# Tuning a nanobody against a peptidase M48 protein

One histidine on a helix of the target touches all three binding loops (CDRs) of the starting nanobody. The target is a peptidase M48 domain-containing protein from Bdellovibrionota, or possibly one domain of it.

Target sequence: MNYLFTLILILSTSSSLASFKNFDYKSNRTTKYPVISKRVFQRTVEKMGEEFSYLADSFNEKLLTYASWIDPTYDQALARRWDSAQVLVYRGMAHRRELNRDALALVVCHELGHLYAGHPLKNENDFIAAEGQADYFATKHCIRKALAIFDKKNIEERAIEASKAVGEFLANNWGHKHPRIDTPDESVVEATNLSYPTPQCRFDTYMAGLKGELRPRCWYVEN

Starting nanobody: AVQLQASGGGFVQPGGSLRLSCAASGFILMFYSVGWFRQAPGKEREFVSAISWDGGSTYYADSVKGRFTISRDNSKNTVYLQMNSLRAEDTATYYCAAHMADNATNERYMDYWGQGTQVTVSS

Backbone model:
């Protein structure tokens, strides 16, 4: 173990790198006891890092994953490209009642999407995909393979349920109604939103990815 | 730098064969459906062939069915168009393009475009 690992943990608390935006919502949303055990949490992140490490070969880099088990109230995940590509998932995610192992896998898929999904980018210098692009990648290209690591049964149903679970998590962070399949966000943006779409729009993006449909107009403008 | 590179064009006699390549650099092509389009002088660009991201679906314009075969090699970050039984009417500049949705047959929705490669079929 070298001291760079400890420094990475400190630096990874930057709000500009966080994948999930909170609107000054009371932190009672994290439970006292984890709903995903430490072992399952760390094993999920580790196994996904192994399964998807081949993506880093296309960038001539290494993919490192880290599942922090320190602060049960820090419910975040992030991706960054330093000397290596890194996915960091923090303990508070295991303390969210909305999430289970399959939903956690979708969160990790979203972070892999930041690194590997391509344009549109929110960070050109580090080649970091925008939030909606990471969401679309997460369900179109990642979740089915991720779920199959642990159990090959009912993959399509589990991918939909993971999308609902993460959708509820996002909505609770924003104080919004839970997203639903029958209430799509019909708004049409004038320019592609490179930041955080609404929870309903992000859920619609998960569903579009599962179906291979166009990225939703609530965040994305086709060229 | 992010780009698609179309290559493999050239001069060929009628009945001959060429293989075009569409290679990606700076991004991972395996996540994209890829389409080939062509444009002859004085004509609009037209769809030729497409392959889904997972390779499970392939599409061909009626004019090329049975003669052209699209394939992908994700280990080389490349999509190929094998063109057999070439005809004078196949003469065009060929472009490849990539789209993350499954609609690689519609040029209006492409995320990335390659530069063209010229194919000339002449006796």
């Amino acid at each position: 173990m070298n001291y760079l690992f400890t420094l990475i943990l400190i630096l990874s608390t930057s709000s500009s790198l966080a994948s999930f935006k909170n609107f000054d919502y009371k932190s009672n949303r994290t439970t006292k006891y984890p709903v995903i055990s430490k072992r399952v949490f760390q094993r999920t992140v580790e196994k996904m890092g192994e399964e998807f490490s081949y993506l880093a070969d296309s960038f001539n880099e290494k993919l490192l994953t880290y599942a922090s088990w320190i602060d049960p109230t820090y419910d975040q995940a992030l991706a960054r490209r330093w000397d290596s590509a890194q996915v960091l998932v923090y303990r508070g995610m295991a303390h969210r009642r909305e999430l289970n192992r399959d939903a956690l896998a979708l969160v990790v898929c979203h972070e892999l999407g930041h690194l590997y999904a391509g344009h549109p980018l929110k960070n050109e210098n580090d080649f970091i995909a925008a939030e909606g692009q990471a969401d679309y990648f997460a369900t179109k290209h990642c979740i089915r393979k991720a779920l199959a690591i642990f159990d090959k049964k009912n993959i399509e149903e589990r991918a939909i349920e993971a999308s609902k679970a993460v959708g509820e998590f996002l909505a609770n962070n924003w104080g919004h109604k839970h997203p639903r399949i029958d209430t799509p966000d019909e708004s049409v943006v004038e320019a592609t939103n490179l930041s955080y779409p609404t929870p309903q729009c992000r859920f619609d993006t998960y569903m579009a990815g599962l179906k291979g449909e166009l990225r939703p107009r609530c965040w994305y403008v086709e060229n | 730098a992010v780009q698609l590179q179309a290559s493999g064009g050239g001069f060929v006699q009628p009945g001959g064969s060429l293989r075009l390549s569409c290679a990606a650099s700076g991004f991972i092509l395996m996540f994209y459906s890829v389409g080939w389009f062509r444009q002859a002088p004085g004509k609009e660009r037209e769809f030729v062939s497409a392959i889904s991201w997972d390779g499970g679906s392939t599409y061909y314009a009626d004019s090329v069915k049975g003669r052209f075969t699209i394939s992908r090699d994700n280990s080389k970050n490349t999509v190929y168009l094998q063109m057999n039984s070439l005809r004078a009417e196949d003469t065009a500049t060929y472009y490849c393009a990539a789209h993350m949705a499954d609609n690689a047959t519609n040029e209006r929705y492409m995320d990335y475009w390659g530069q063209g490669t010229q194919v000339t079929v002449s006796s």

Every structure and binding outcome here is a computed prediction, and none is measured. Residues are numbered sequentially along each chain, with no antibody scheme, and the target's histidine is H141. Each mutant is built on and compared with the working design, meaning the best so far.

## 1. F31L

In CDR1, the binder's F31 lies against target L55, F137 and H141, and its backbone hydrogen-bonds to H141. The F31L variant is predicted to gain affinity and becomes the working design.

Leucine gives up L55 but keeps the other contacts. A smaller hydrophobic side chain may fit more comfortably, though the contacts alone do not explain the gain.

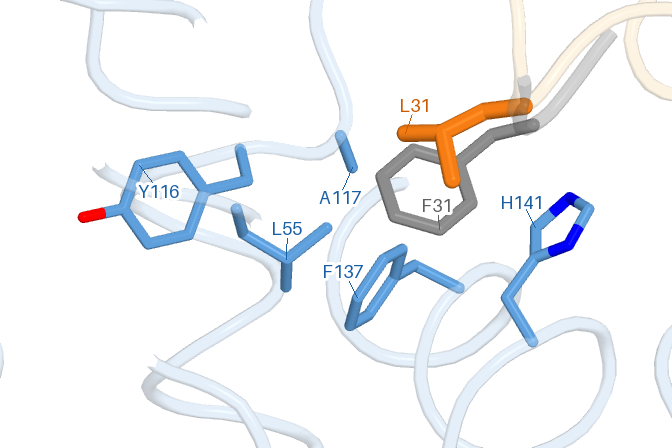
F31L near target L55, F137 and H141, with the old side chain gray, the new one orange and target residues blue. The close-ups each come from a single predicted structure, whose polar contacts are dashed; the text counts only contacts that most of the models share.

## 2. I28D and M100D

The binder's I28, in CDR1, nestles among target L55, S58, F59 and Y116, while M100, in CDR3, rests on target Y136. The pair is expected to weaken binding greatly and is dropped.

Neither aspartate can be placed reliably. Burying charge against largely nonpolar surfaces is probably costly, but either substitution could be responsible.

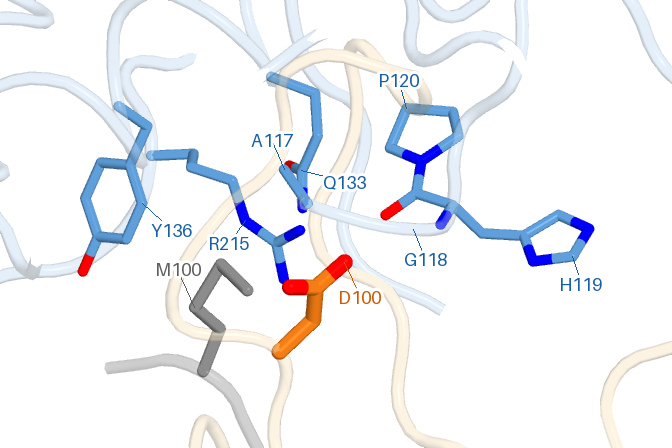
M100D laid onto the earlier design's pose, near target A117, Q133 and Y136.

## 3. D111I

In CDR3, the binder's D111 forms a salt bridge with target R215 and a hydrogen bond with target Y220. The prediction flags D111I for a large affinity loss, so D111 stays.

The mutant's binding geometry is uncertain. Isoleucine can form neither polar interaction, which likely explains the result.

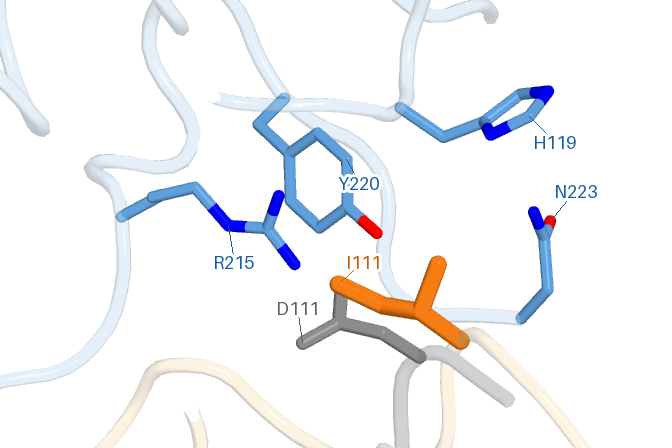
D111I beside target R215 and Y220.

## 4. D111E

This substitution lengthens the same binder aspartate, the partner of target R215 and Y220, by one carbon. The D111E change hurts modelled binding, and the working design stands.

Glutamate keeps the salt bridge but loses the hydrogen bond to Y220. In this sequence context, the shorter acid seems better placed to reach both.

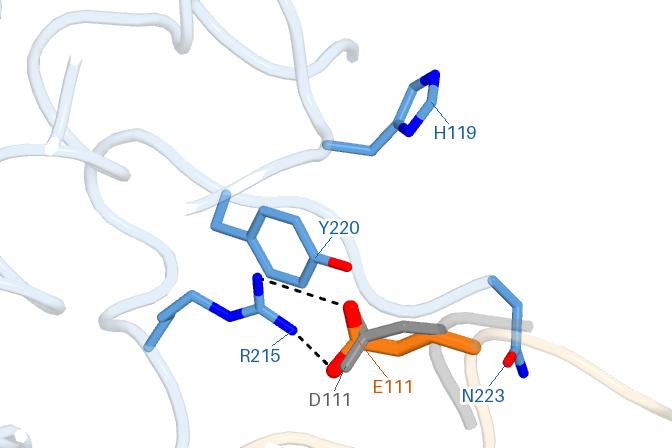
D111E with target H119, R215 and Y220.

## 5. D102E and D111E

The binder's D102, in CDR3, forms a salt bridge with target K140 and lies against target G212, sharing a backbone hydrogen bond with it. D111 engages target R215 and Y220. The double variant is predicted to lose much of its affinity and is set aside.

No dependable pose emerges. Since it fares worse than D111E alone, D102E appears to add harm, perhaps because a longer acid fits poorly between K140 and G212.

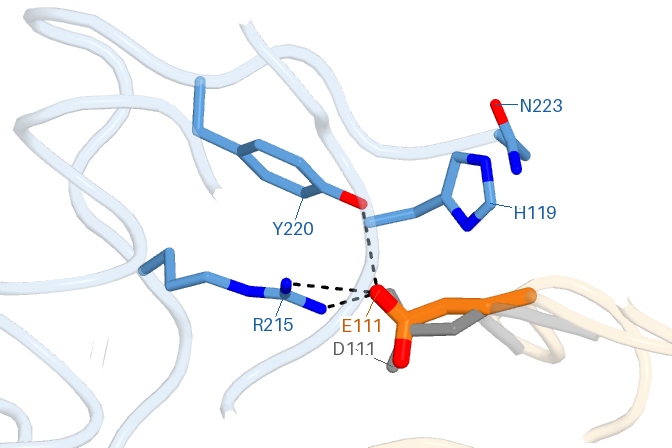
The D111E substitution of this pair, near target R215 and Y220.

## 6. M100E and D111Q

The binder's M100, on target Y136, acquires a charge, while D111, paired with target R215 and Y220, loses one. Together they are expected to weaken binding sharply, and neither is kept.

The complex cannot be modelled with confidence. Glutamine cannot form a salt bridge, and glutamate may be a poor match for the tyrosine ring, but their effects cannot be separated.

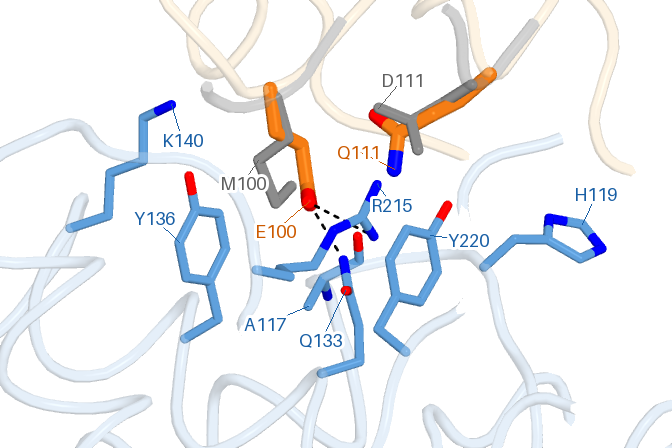
M100E and D111Q among target Y136, K140, R215 and Y220.

## 7. H99I and Y109R

In the working design's CDR3, H99 only grazes target L214, R215 and E222, while Y109 lies against L214 and E222. The prediction flags this pair for an affinity gain, and it becomes the working design.

R109 keeps both contacts and adds a salt bridge with E222, while I99 just brushes L214 and R215. Elsewhere, binder W53 meets target K140, and binder A101 leaves L214. The new charge pair may help, but so may the isoleucine.

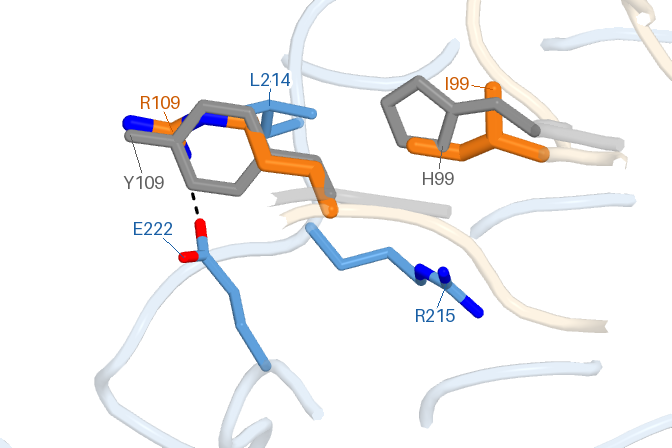
H99I and Y109R near target L214, R215 and E222.

## 8. R109Y and D111E

The binder's R109, which touches target L214 and pairs with E222, returns to tyrosine. D111, the partner of target R215 and Y220, becomes glutamate. The combined change helps predicted binding, and both substitutions are carried forward.

Y109 rests on L214 and E222 without the salt bridge, and E111 both pairs with R215 and lies along it. Binder A101 regains L214, while W53 leaves target K140.

This design differs from mutant 4 only by H99I yet ranks higher, so I99 appears helpful in this context, although its sparse contacts do not show why. A substitution that loses alone, like D111E, can still belong to a better combination.

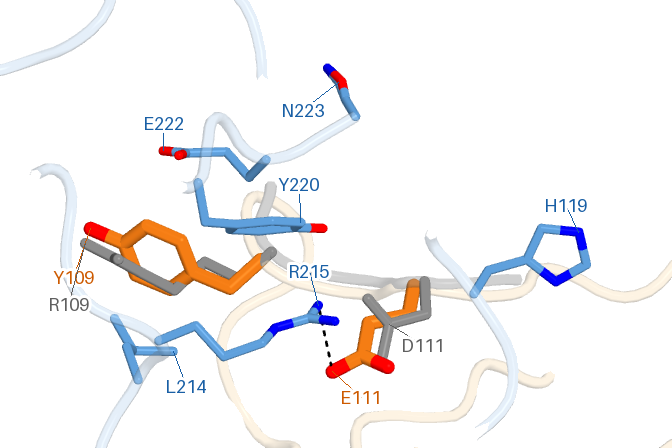
R109Y and D111E with target L214, R215, Y220 and E222.

## 9. E111F

An aromatic ring replaces the binder's E111, the charge partner of target R215. The E111F variant is predicted to lose a great deal of affinity, so glutamate stays.

Its placement is unresolved. As with isoleucine, hydrophobic bulk seems unable to stand in for a negative charge here.

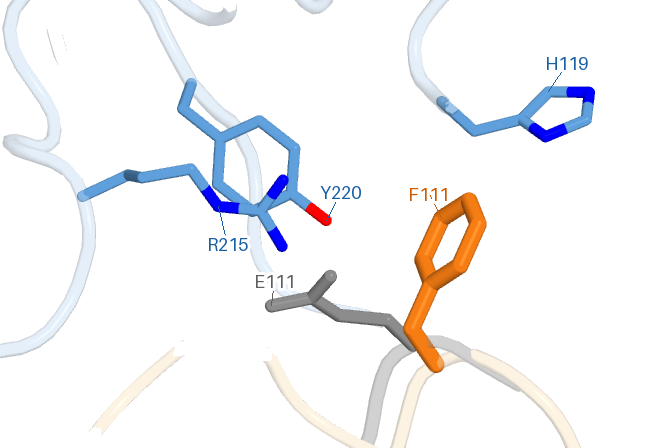
E111F near target H119, R215 and Y220.

## 10. G26K

In CDR1, the binder's G26 makes only glancing contact with target F59 and F127. G26K is expected to weaken binding, and glycine is retained.

Lysine merely skims target S58, F59 and F127, while binder L31 picks up target L55. These contacts do not explain the loss; the loop may prefer glycine's backbone freedom.

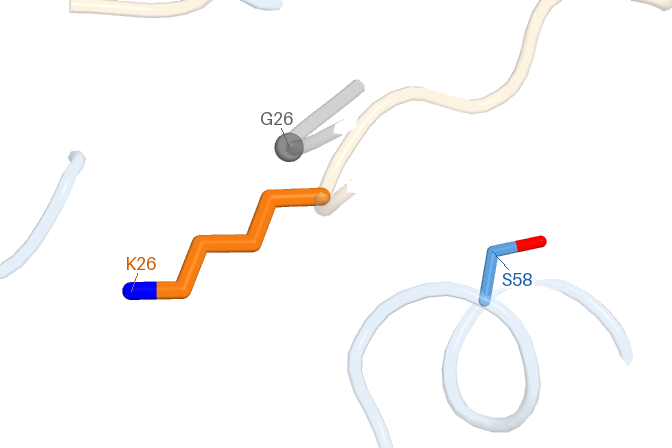
G26K beside target S58.

## 11. I28V

This substitution trims one carbon from the binder's I28, which contacts target L55, S58, F59 and Y116. The prediction flags I28V for a large affinity loss, and isoleucine remains.

Valine holds on to F59 alone. It is still hydrophobic, but apparently too short to span this helical patch.

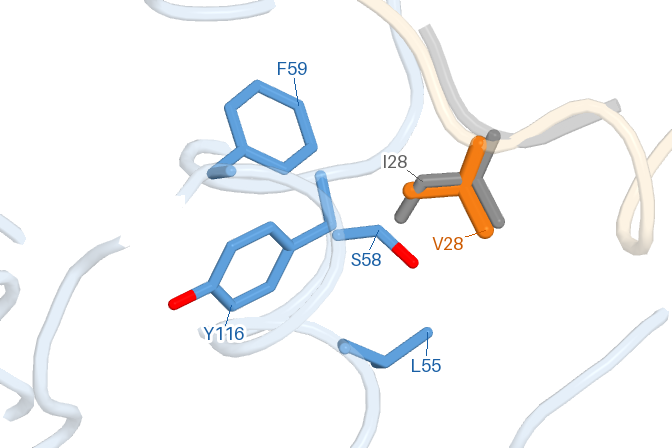
I28V among target L55, S58, F59 and Y116.

## 12. A101G

The binder's A101, in CDR3, sits against target L214. The A101G change badly hurts modelled binding and is discarded.

No reliable arrangement is found. Removing the methyl group may both cost a hydrophobic contact and loosen the loop.

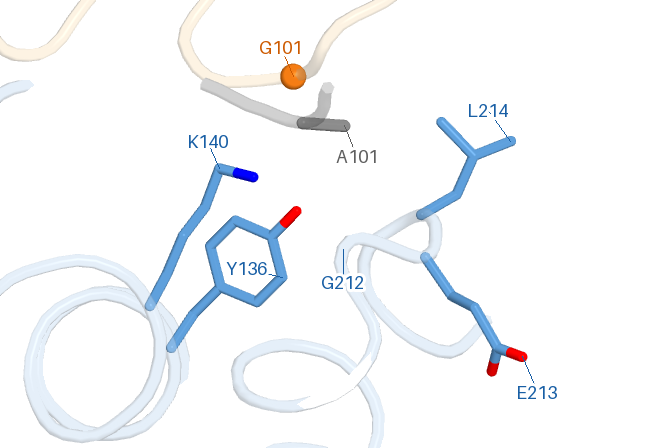
A101G near target K140, G212 and L214.

## 13. I28T and Y109F

The binder's I28 spans target L55, S58, F59 and Y116, and its Y109 covers target L214 and E222. The pair is expected to weaken binding severely, leaving the working design unchanged.

T28 trades its packing for a hydrogen bond to S58, F109 keeps tyrosine's contacts, and binder L31 gains L55. The I28V result makes threonine the likelier cause, though neither substitution is tested alone.

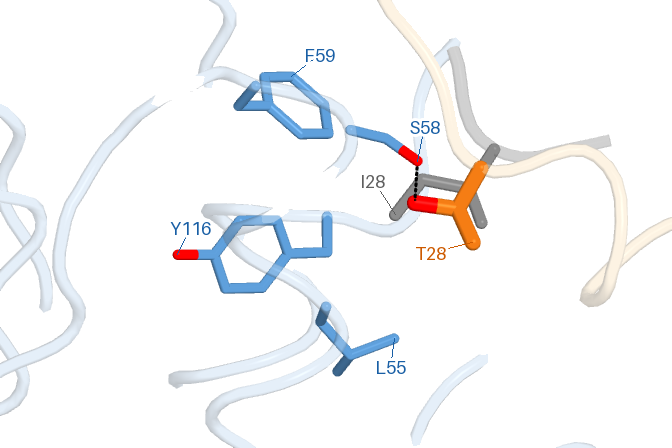
The I28T substitution of this pair, with target L55, S58, F59 and Y116.

## 14. L31S

The binder's L31 leans on target F137 and H141, with a backbone hydrogen bond to the latter. The L31S variant is predicted to lose affinity heavily and is not adopted.

Its pose is uncertain. Small, polar serine probably cannot cover these rings as leucine or phenylalanine does.

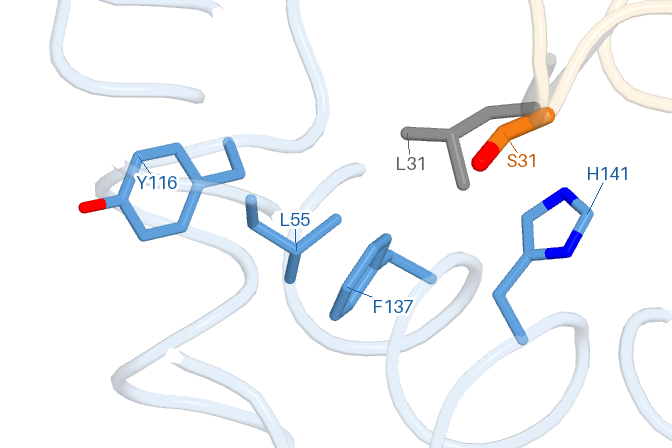
L31S laid onto the earlier design's pose, near target L55, F137 and H141.

## 15. E111K

This substitution reverses the charge of the binder's E111, which pairs with target R215. E111K is expected to weaken binding greatly, so the working design holds.

The lysine has no trustworthy modelled position. Loss of the salt bridge and repulsion from R215 are the likely reasons.

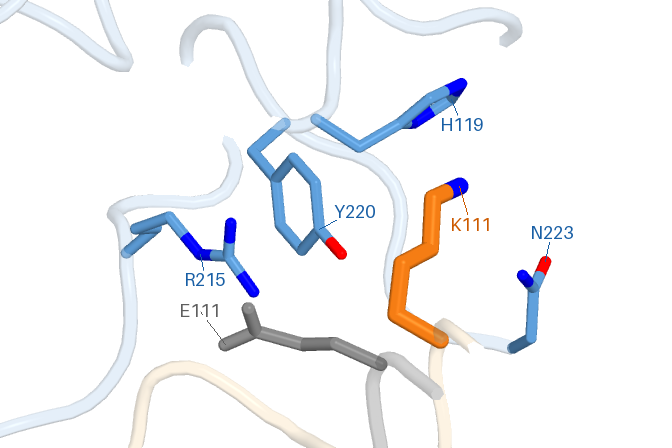
E111K beside target R215 and Y220.

## What this target wants from a binder

The best design overall is mutant 8: AVQLQASGGGFVQPGGSLRLSCAASGFILMLYSVGWFRQAPGKEREFVSAISWDGGSTYYADSVKGRFTISRDNSKNTVYLQMNSLRAEDTATYYCAAIMADNATNERYMEYWGQGTQVTVSS

It carries F31L, H99I and D111E. Its predicted binding is far better than the start's, and its modelled interface is moderately confident.

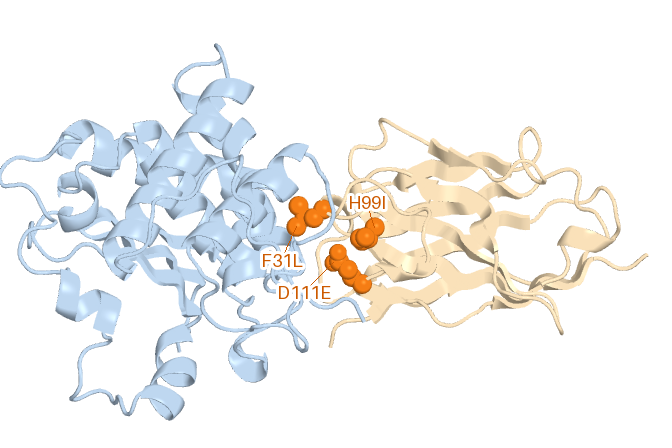
The final complex, with the target pale blue, the binder pale orange and the side chains that differ from the start as orange spheres.

On the target's helices, the predictions favor well-sized hydrophobic side chains. Binder position 28 prefers isoleucine across L55, S58, F59 and Y116, and position 31 prefers leucine against F137 and H141. Binder M100 covers target A117, Y136 and H141, though it is never changed alone.

In CDR3, they favor acids facing the target's positive charges: aspartate at 102 for K140, and aspartate or glutamate at 111 for R215, depending on context. They also favor alanine at 101 against target L214 and, at least alongside E111, isoleucine at 99. Tyrosine and arginine at 109 each appear in an improved design.

The predictions argue against neutral or positive residues at binder position 111, shorter or polar ones at 28, serine at 31, glycine at 101 and lysine at 26.